Q: What is the target, and how does the starting design sit on it?

A: The target is a bacterial carrier domain-containing protein, possibly just one domain of it, and the binder is an antibody Fv. All structures and outcomes here are computed, not measured.

Q: The target sequence is MEKDKIQACVIQSILSVKKDLSRGDIQLESSFIEDLNFDSMGLVQLAGALEKNFNRSLPISEWVQANQETGLKVSSLITFLKVHNP

The starting design is VH: EVQLVESGGGVVQPGRSLRLSCAASGFTFDDSLSHWVRQAPGKGLEWVAVILQNGSIKYYADSVKGRFTISRDNSKSTLYLQMNNLRAEDTAVYYCARTDGEGRRSSPGSDIYLDYWGQGTLVTVSS VL: QSVLTQPPSVSAAPGQKVTISCSGSSSIIGLFPFSWYQQLPGTAPKLLIYDNNKRPSGIPDRFSGSKSGTSATLGITGLQTGDEADYYCGTFDILKFQVVFGGGTKLTVL

In silico complex, binder last:
Amino acid sequence: MEKDKIQACVIQSILSVKKDLSRGDIQLESSFIEDLNFDSMGLVQLAGALEKNFNRSLPISEWVQANQETGLKVSSLITFLKVHNP
Amino acid sequence: EVQLVESGGGVVQPGRSLRLSCAASGFTFDDSLSHWVRQAPGKGLEWVAVILQNGSIKYYADSVKGRFTISRDNSKSTLYLQMNNLRAEDTAVYYCARTDGEGRRSSPGSDIYLDYWGQGTLVTVSS
Amino acid sequence: QSVLTQPPSVSAAPGQKVTISCSGSSSIIGLFPFSWYQQLPGTAPKLLIYDNNKRPSGIPDRFSGSKSGTSATLGITGLQTGDEADYYCGTFDILKFQVVFGGGTKLTVL
Repeated sequence: MEKDKIQACVIQSILSVKKDLSRGDIQLESSFIEDLNFDSMGLVQLAGALEKNFNRSLPISEWVQANQETGLKVSSLITFLKVHNP
Repeated sequence: EVQLVESGGGVVQPGRSLRLSCAASGFTFDDSLSHWVRQAPGKGLEWVAVILQNGSIKYYADSVKGRFTISRDNSKSTLYLQMNNLRAEDTAVYYCARTDGEGRRSSPGSDIYLDYWGQGTLVTVSS
Repeated sequence: QSVLTQPPSVSAAPGQKVTISCSGSSSIIGLFPFSWYQQLPGTAPKLLIYDNNKRPSGIPDRFSGSKSGTSATLGITGLQTGDEADYYCGTFDILKFQVVFGGGTKLTVL
């Protein structure tokens, strides 16, 4: 995945899971749980959508571990995926 | 009435394969997540696998990854578990269970939990 | 080394109350709500509590649940002999993308 396309991929994956959201509802500092109202079902669906778009397994649990104290935010997922993009 | 009915259990030798089925009725199967959960004799519950509504997204417990395949046929309202290369430690009652995913109206606090279970089907792997 | 730790057994007399604890091993486990399942002898599990403290239709209000941090508690009041069962807590583990269960607690009504 080209690094300059990762943000768009993340946003499209969010929109595919949370069909009530619009693009304007998603900010880089949005928390998946607190601001975007993801529950465990939504997070499973998001991980699946991302892996489909990257066409490989993604180490999403490492992202969670690294960011659990600062919150699970859209920006931190994008940064994580840019660093772990083969 | 929501019903889940497992079938296909039996006695098989180690290394062999078995396919379990779970027939669903009384709800819109296509709107639900489907799970397999197993329970070895005298032991607790062990989650095995989940498949999302359209069947494209699947997750497995590490103990079965690479050997078991979960699948669903929404046109038949049926969940499947293909179990290959069976081992003695796979001996258990296998339950299918669902998570209702249809039209989540209260998103906060709506998480994955198993609201309906089948009666189970026994798989025994022994020589 | 279960992710969710439950006492192996509890007991109480008919009419009394009992609590069953469920302790998560890390803060990741406390991210999501707990559920509780009742398994009567020789039967399949049945959902008893979801979203920490909610009862599905048909579950009497003498069953209650709560969460504090990474731990959950099932409360049962007005104990009946028909409450003898195994009780399991469950929650979602995002590190493994799976539901995890506690080891189960056998309730004996003496």

How are their residues named, and which ones meet?

A: Numbering is sequential along each chain. H: and L: mark the binder's heavy and light chains, and target residues have no prefix.

CDR-H3 meets the start of a target helix, where H:D111 and H:I112 hydrogen-bond to S40. H:L33 covers M41, and CDR-H2 lies along V44, Q45 and G48. From the light chain, L:F32 rests on S40 and L43, while CDR-L3 spans from that helix to V64 and Q65. This design is the initial baseline.

Q: What does the candidate H:G109H/L:I28H do?

A: It is predicted to be beneficial and becomes the baseline. In CDR-H3, histidine grazes D39 where glycine had no steady partner. In CDR-L1, the other histidine gives up isoleucine's packing on Q68, and elsewhere H:L52 loses Q45. These contacts do not explain the gain.

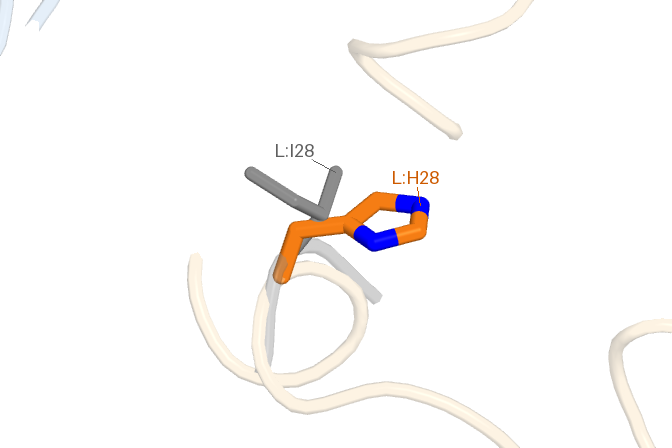
L:I28H with the old binder laid onto the new pose, the old side chain gray and the new orange; target residues, blue in close-ups, are too distant to appear. The close-ups each come from a single predicted structure, whose polar contacts are dashed; the text follows the consensus of the predictions, so the two can differ.

Q: What about H:L52F/H:S110R?

A: The pair is predicted to be neutral, so the baseline stays. Phenylalanine in CDR-H2 packs on V44 as leucine does. In CDR-H3, serine only brushes D39 and M41, whereas arginine hydrogen-bonds to both, but through its backbone, with no salt bridge.

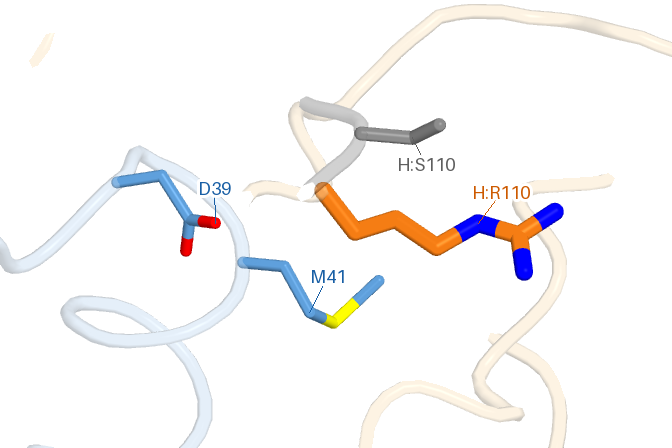
H:S110R beside target D39 and M41.

Q: How does H:L33R/H:S110F fare?

A: Predicted affinity falls sharply, and no reliable binding arrangement emerges. H:L33 in CDR-H1 normally covers the hydrophobic M41, plausibly a poor place for a charge. The bulky ring at H:110 could also contribute.

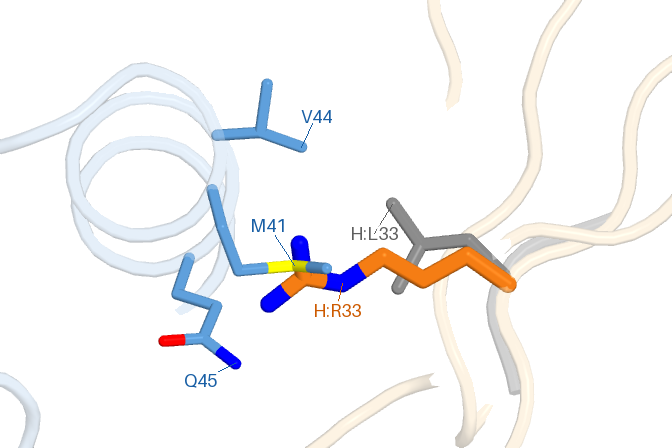
H:L33R, laid onto the baseline pose, with target M41, V44 and Q45.

Q: And H:I112F/L:F32V?

A: This candidate is far less likely to bind, by the model, which cannot place it with confidence. H:I112 fits against S40, M41 and V44, and L:F32 in CDR-L1 covers I33, D39, S40 and L43. Enlarging the first may crowd the helix, while shrinking the second may leave a gap.

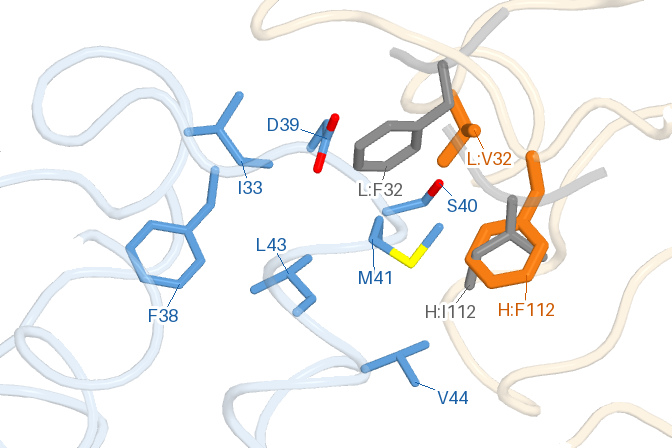
H:I112F/L:F32V with target S40, M41, L43, V44 and their neighbors.

Q: What happens with H:S56N/L:F97L?

A: The prediction is essentially unchanged, and neither substitution is kept. H:56 in CDR-H2 loses a faint touch on E51. In CDR-L3, leucine merely grazes A47, where phenylalanine packs on L43, V44, A47, I60 and S61. The contacts leave it unclear why this costs so little.

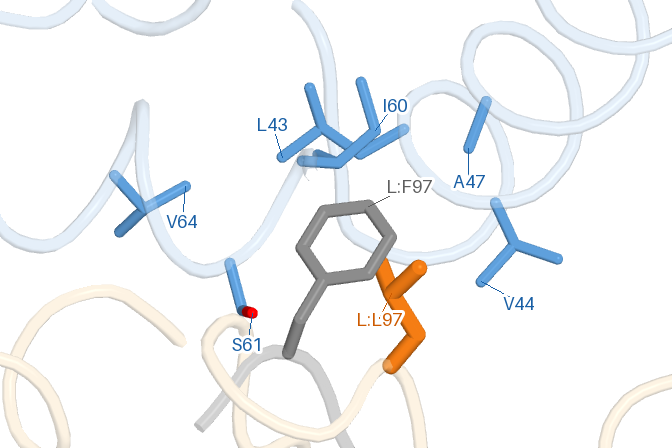
L:F97L facing target L43, V44, A47 and I60.

Q: What is the result for H:D100A/L:F32Y?

A: The modelled interface deteriorates greatly. H:100 in CDR-H3 skims M41 either way. Tyrosine at L:32 keeps D39, S40 and L43 but loses I33. Its hydroxyl may suit that nonpolar neighbor poorly, or the lost aspartate may have supported the heavy-chain loop.

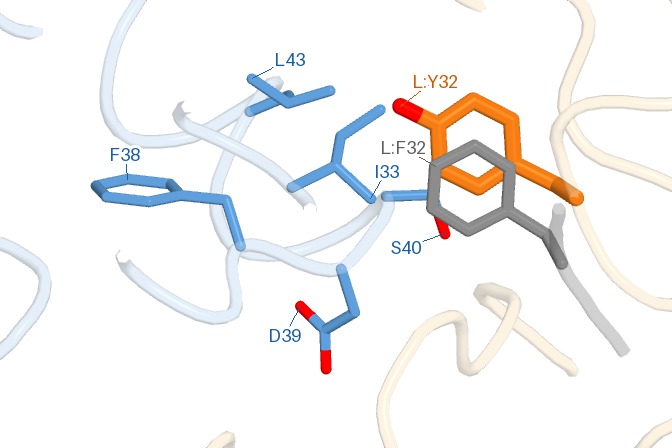
L:F32Y near target I33, D39, S40 and L43.

Q: How about H:Y59R/L:F32Q?

A: It comes out far behind in the prediction, with no dependable pose. H:Y59 in CDR-H2 only lightly meets A47, G48, E51 and I60 in the baseline. Glutamine at L:32 puts a polar amide where a ring covers I33 and L43, a plausible cause, though the arginine may share responsibility.

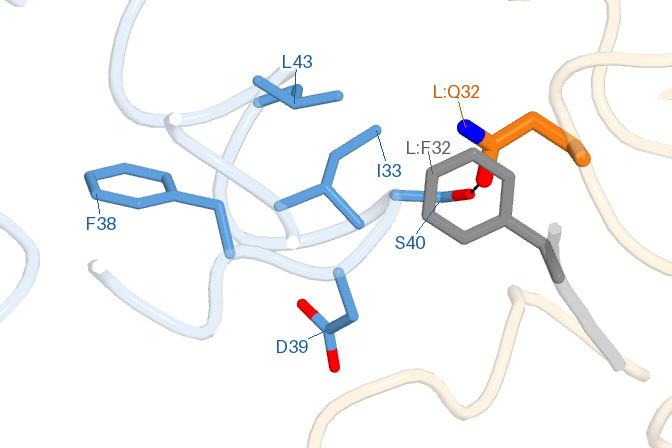
L:F32Q near target I33, D39, S40 and L43.

Q: What does H:L52E/H:G101D change?

A: Predicted affinity falls. Glutamate trades leucine's packing on V44 for a hydrogen bond to Q45, and H:101 in CDR-H3 loses its slight touch on M41. The binder shifts, gaining a salt bridge from H:R104 to D39 but losing H:L33's packing on M41 and H:I112's bond to S40. The new contacts apparently do not repay those losses.

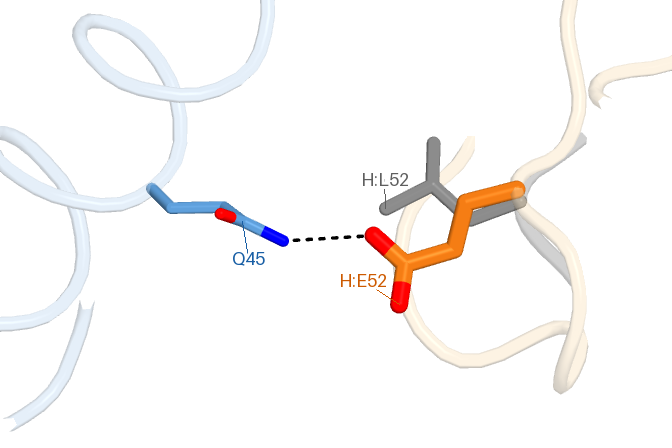
H:L52E and target Q45, with the old binder laid onto the new pose.

Q: What about L:I94F/L:L95Y, both in CDR-L3?

A: Together they are predicted to be deleterious. Phenylalanine keeps isoleucine's partners L43, V64 and L72 and adds I33. Tyrosine retains Q68 but loses leucine's packing on V64 and its backbone hydrogen bond to Q65. Adjacent rings may be too bulky for the loop to seat well.

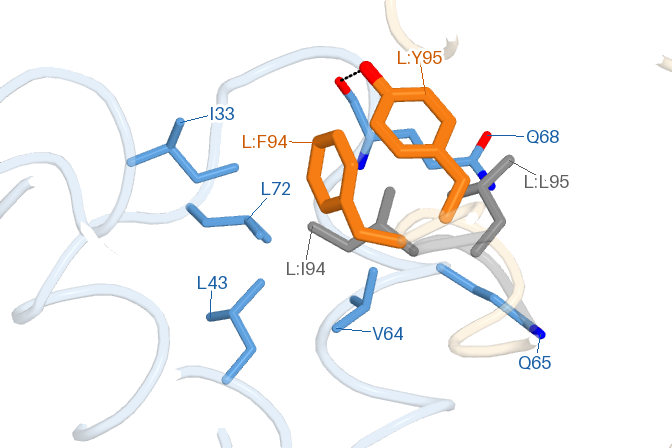
L:I94F/L:L95Y with target L43, V64, Q65, Q68 and their neighbors.

Q: And H:H109F/L:L95F?

A: That candidate comes out behind in the prediction. H:109 still just grazes D39, while phenylalanine at L:95 preserves leucine's contacts and adds packing on Q65. Nothing there accounts for the decline, although histidine is generally a better neighbor for an aspartate than phenylalanine is.

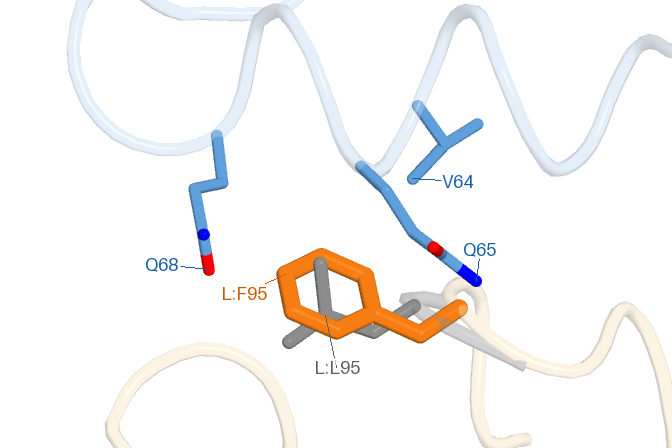
L:L95F against target V64, Q65 and Q68.

Q: How does H:H109N/H:I112H do?

A: It is predicted to be strongly deleterious, and its placement is unresolved. H:109 is only a marginal contact, so suspicion leans toward H:112, where a rigid, polar ring replaces an aliphatic side chain beside M41 and V44.

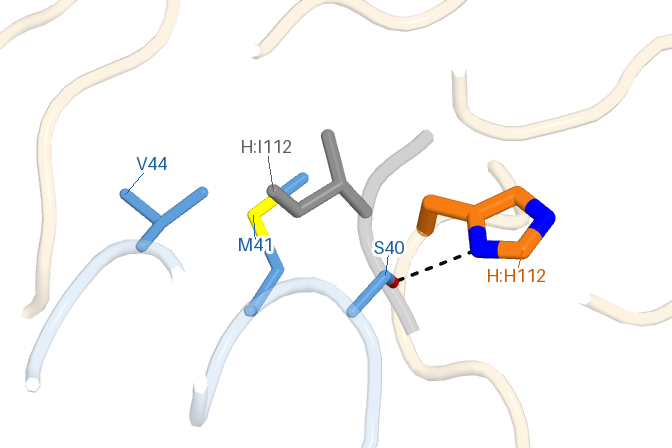
H:I112H beside target S40, M41 and V44.

Q: What follows from L:L95F/L:F97Y?

A: The predicted effect is neutral, leaving the baseline in place. L:95 keeps V64, Q68 and the bond to Q65. Tyrosine at L:97 hydrogen-bonds to the L43 backbone and packs on V64 in place of V44. Tolerance of L:L95F here hints that H:H109F caused the earlier decline.

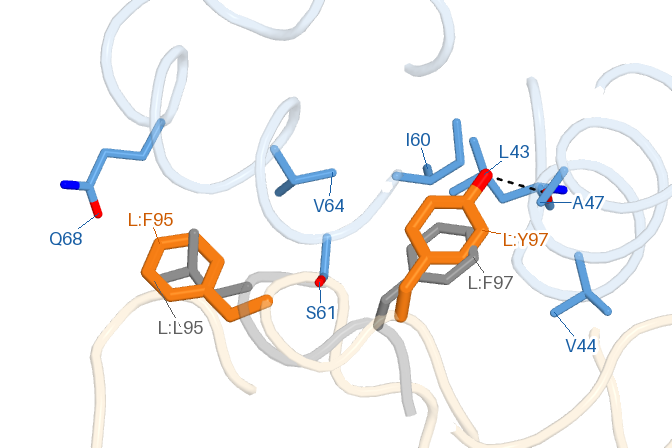
L:L95F/L:F97Y with target L43, A47, V64, Q68 and their neighbors.

Q: What about H:Y59P/L:F32V?

A: By the model, binding becomes much less likely, and no trustworthy pose is found. Proline may distort the backbone at H:59, and valine offers less cover for I33 and L43. Each candidate replacing L:F32 so far fares badly, though always alongside another substitution.

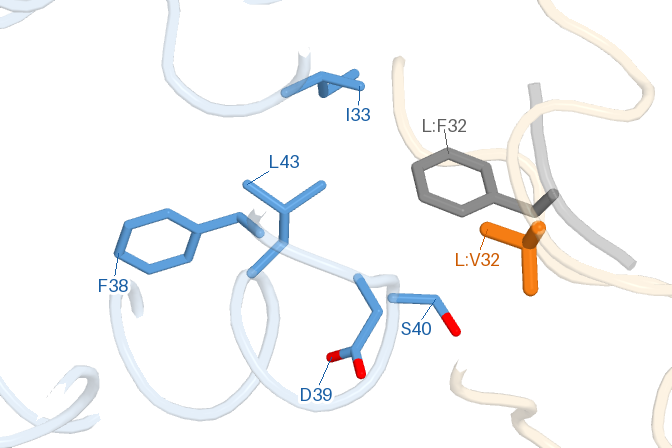
L:F32V, laid onto the baseline pose, near target I33, S40 and L43.

Q: And H:L52I/L:F97V?

A: The modelled interface deteriorates. Isoleucine scarcely reaches V44, which leucine packs against, and valine at L:97 retains only S61. Since L:F97L also sheds contacts in a neutral candidate, the cost may come from valine's shorter, branched shape or from loosening both sides of V44 together.

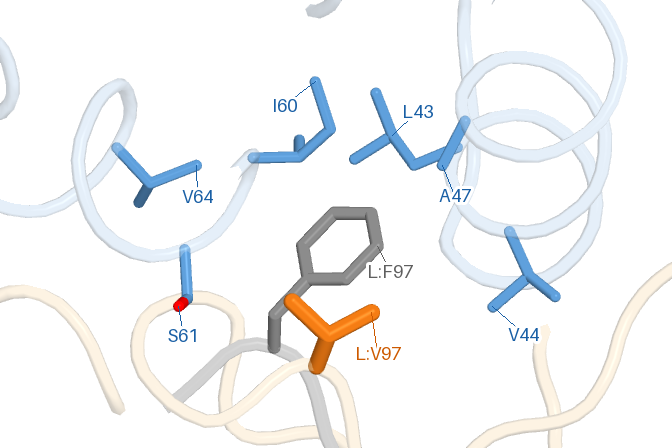
L:F97V facing target L43, V44, A47 and S61.

Q: What does H:L33F/H:S110G do?

A: Predicted affinity rises, making this the new baseline. Phenylalanine extends leucine's coverage from M41 to V44 and Q45, and glycine forms backbone hydrogen bonds to D39 and M41. Arginine makes those same bonds in a neutral candidate, so the broader packing may matter more, but neither substitution is tested alone.

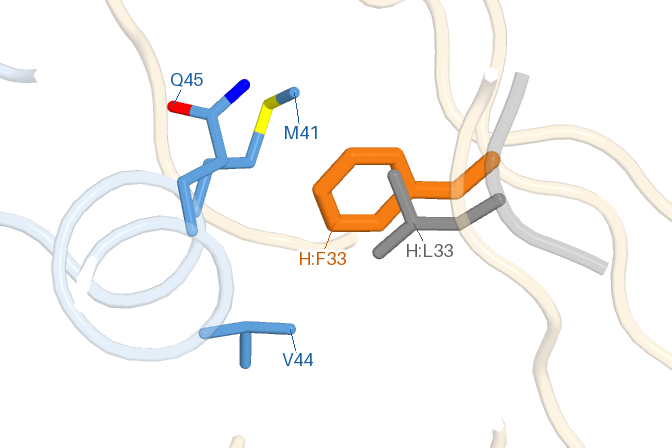
H:L33F against target M41, V44 and Q45.

Q: How does H:D111Y/L:F97W compare?

A: This pair is less likely to bind, by the model. Tyrosine removes the like-charge pairing with D39, but also aspartate's hydrogen bonds to the S40 side chain and backbone. Tryptophan keeps phenylalanine's partners, so the lost bonds are the likelier cause. Aspartate generally suits the exposed backbone amides at the start of a helix.

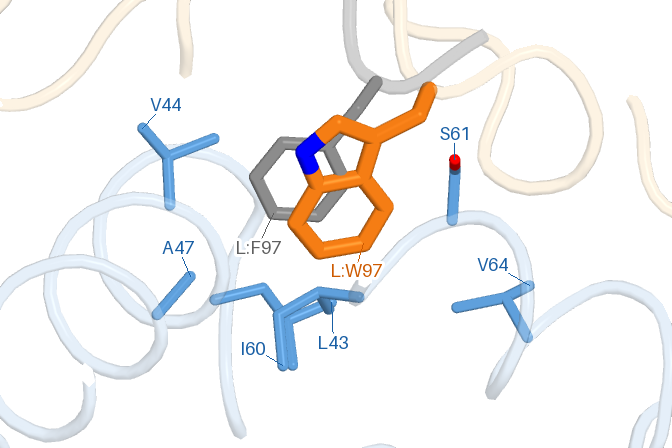
L:F97W facing target L43, V44, A47 and I60.

Q: What about L:H28L/L:L95Y?

A: Predicted affinity holds about level, and the baseline stands. Leucine at L:28 packs on V64 and Q68, where histidine only brushes Q68. Tyrosine at L:95 leaves those residues and hydrogen-bonds to Q65. One position seems to take over the other's packing.

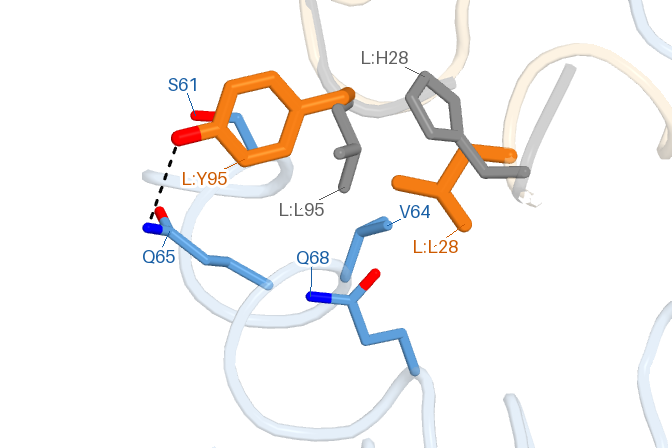
L:H28L/L:L95Y around target V64, Q65 and Q68.

Q: And H:L52M/H:I112M?

A: The modelled interface improves, and both substitutions are kept. H:52 still packs on V44 and Q45. H:112 keeps its packing and backbone bond at S40 but releases M41 and V44. Nearby, H:Q53 gains a hydrogen bond to Q45 and H:I57 gains V44 and A47, while L:F92 loses V44 and L:F97 loses A47. Flexible methionines may let CDR-H2 settle closer.

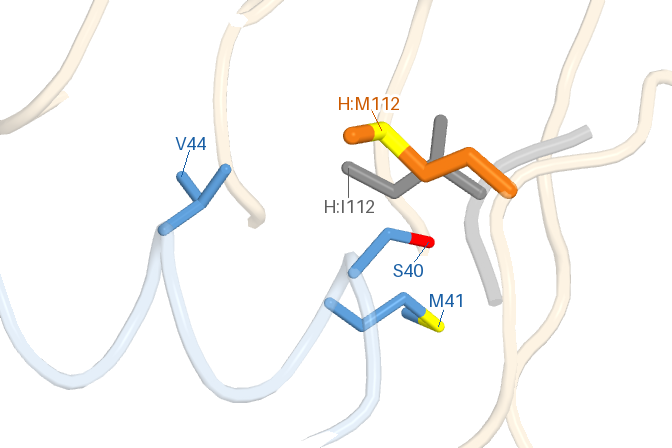
H:I112M beside target S40, M41 and V44.

Q: Which design is best overall?

A: That last candidate, which carries H:L33F/H:L52M/H:G109H/H:S110G/H:I112M/L:I28H. It comes out far ahead of the start in the prediction, with moderate confidence in its interface.

Its sequence is VH: EVQLVESGGGVVQPGRSLRLSCAASGFTFDDSFSHWVRQAPGKGLEWVAVIMQNGSIKYYADSVKGRFTISRDNSKSTLYLQMNNLRAEDTAVYYCARTDGEGRRSSPHGDMYLDYWGQGTLVTVSS VL: QSVLTQPPSVSAAPGQKVTISCSGSSSHIGLFPFSWYQQLPGTAPKLLIYDNNKRPSGIPDRFSGSKSGTSATLGITGLQTGDEADYYCGTFDILKFQVVFGGGTKLTVL

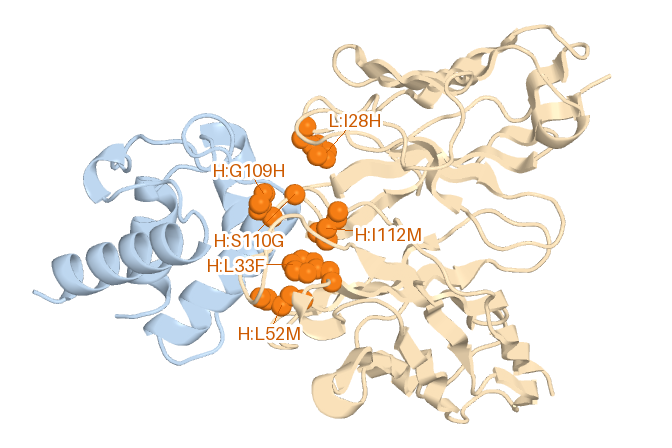
The final complex, with the target pale blue, the binder pale orange and side chains that differ from the start as orange spheres.

Q: What does this target want from a binder?

A: The predictions favor hydrogen bonds around D39, S40 and M41, surrounded by hydrophobic packing. The bonds come from aspartate at H:111 and the backbones of H:G110 and H:M112. Phenylalanine at H:33 and methionine at H:52 cover V44 and Q45, supported by H:Q53 and H:I57. In the light chain, the favored residues are phenylalanine at L:32 over I33 and L43, isoleucine at L:94 against L43, V64 and L72, and leucine at L:95 by Q65. L:97 appears to accept phenylalanine, tyrosine or leucine.

Because substitutions come in pairs, individual preferences remain inferences. Still, the predictions argue against charges at H:33 or H:52, rings at H:112, adjacent rings at L:94 and L:95, replacing L:F32, and giving up the S40 hydrogen bonds to relieve charge repulsion.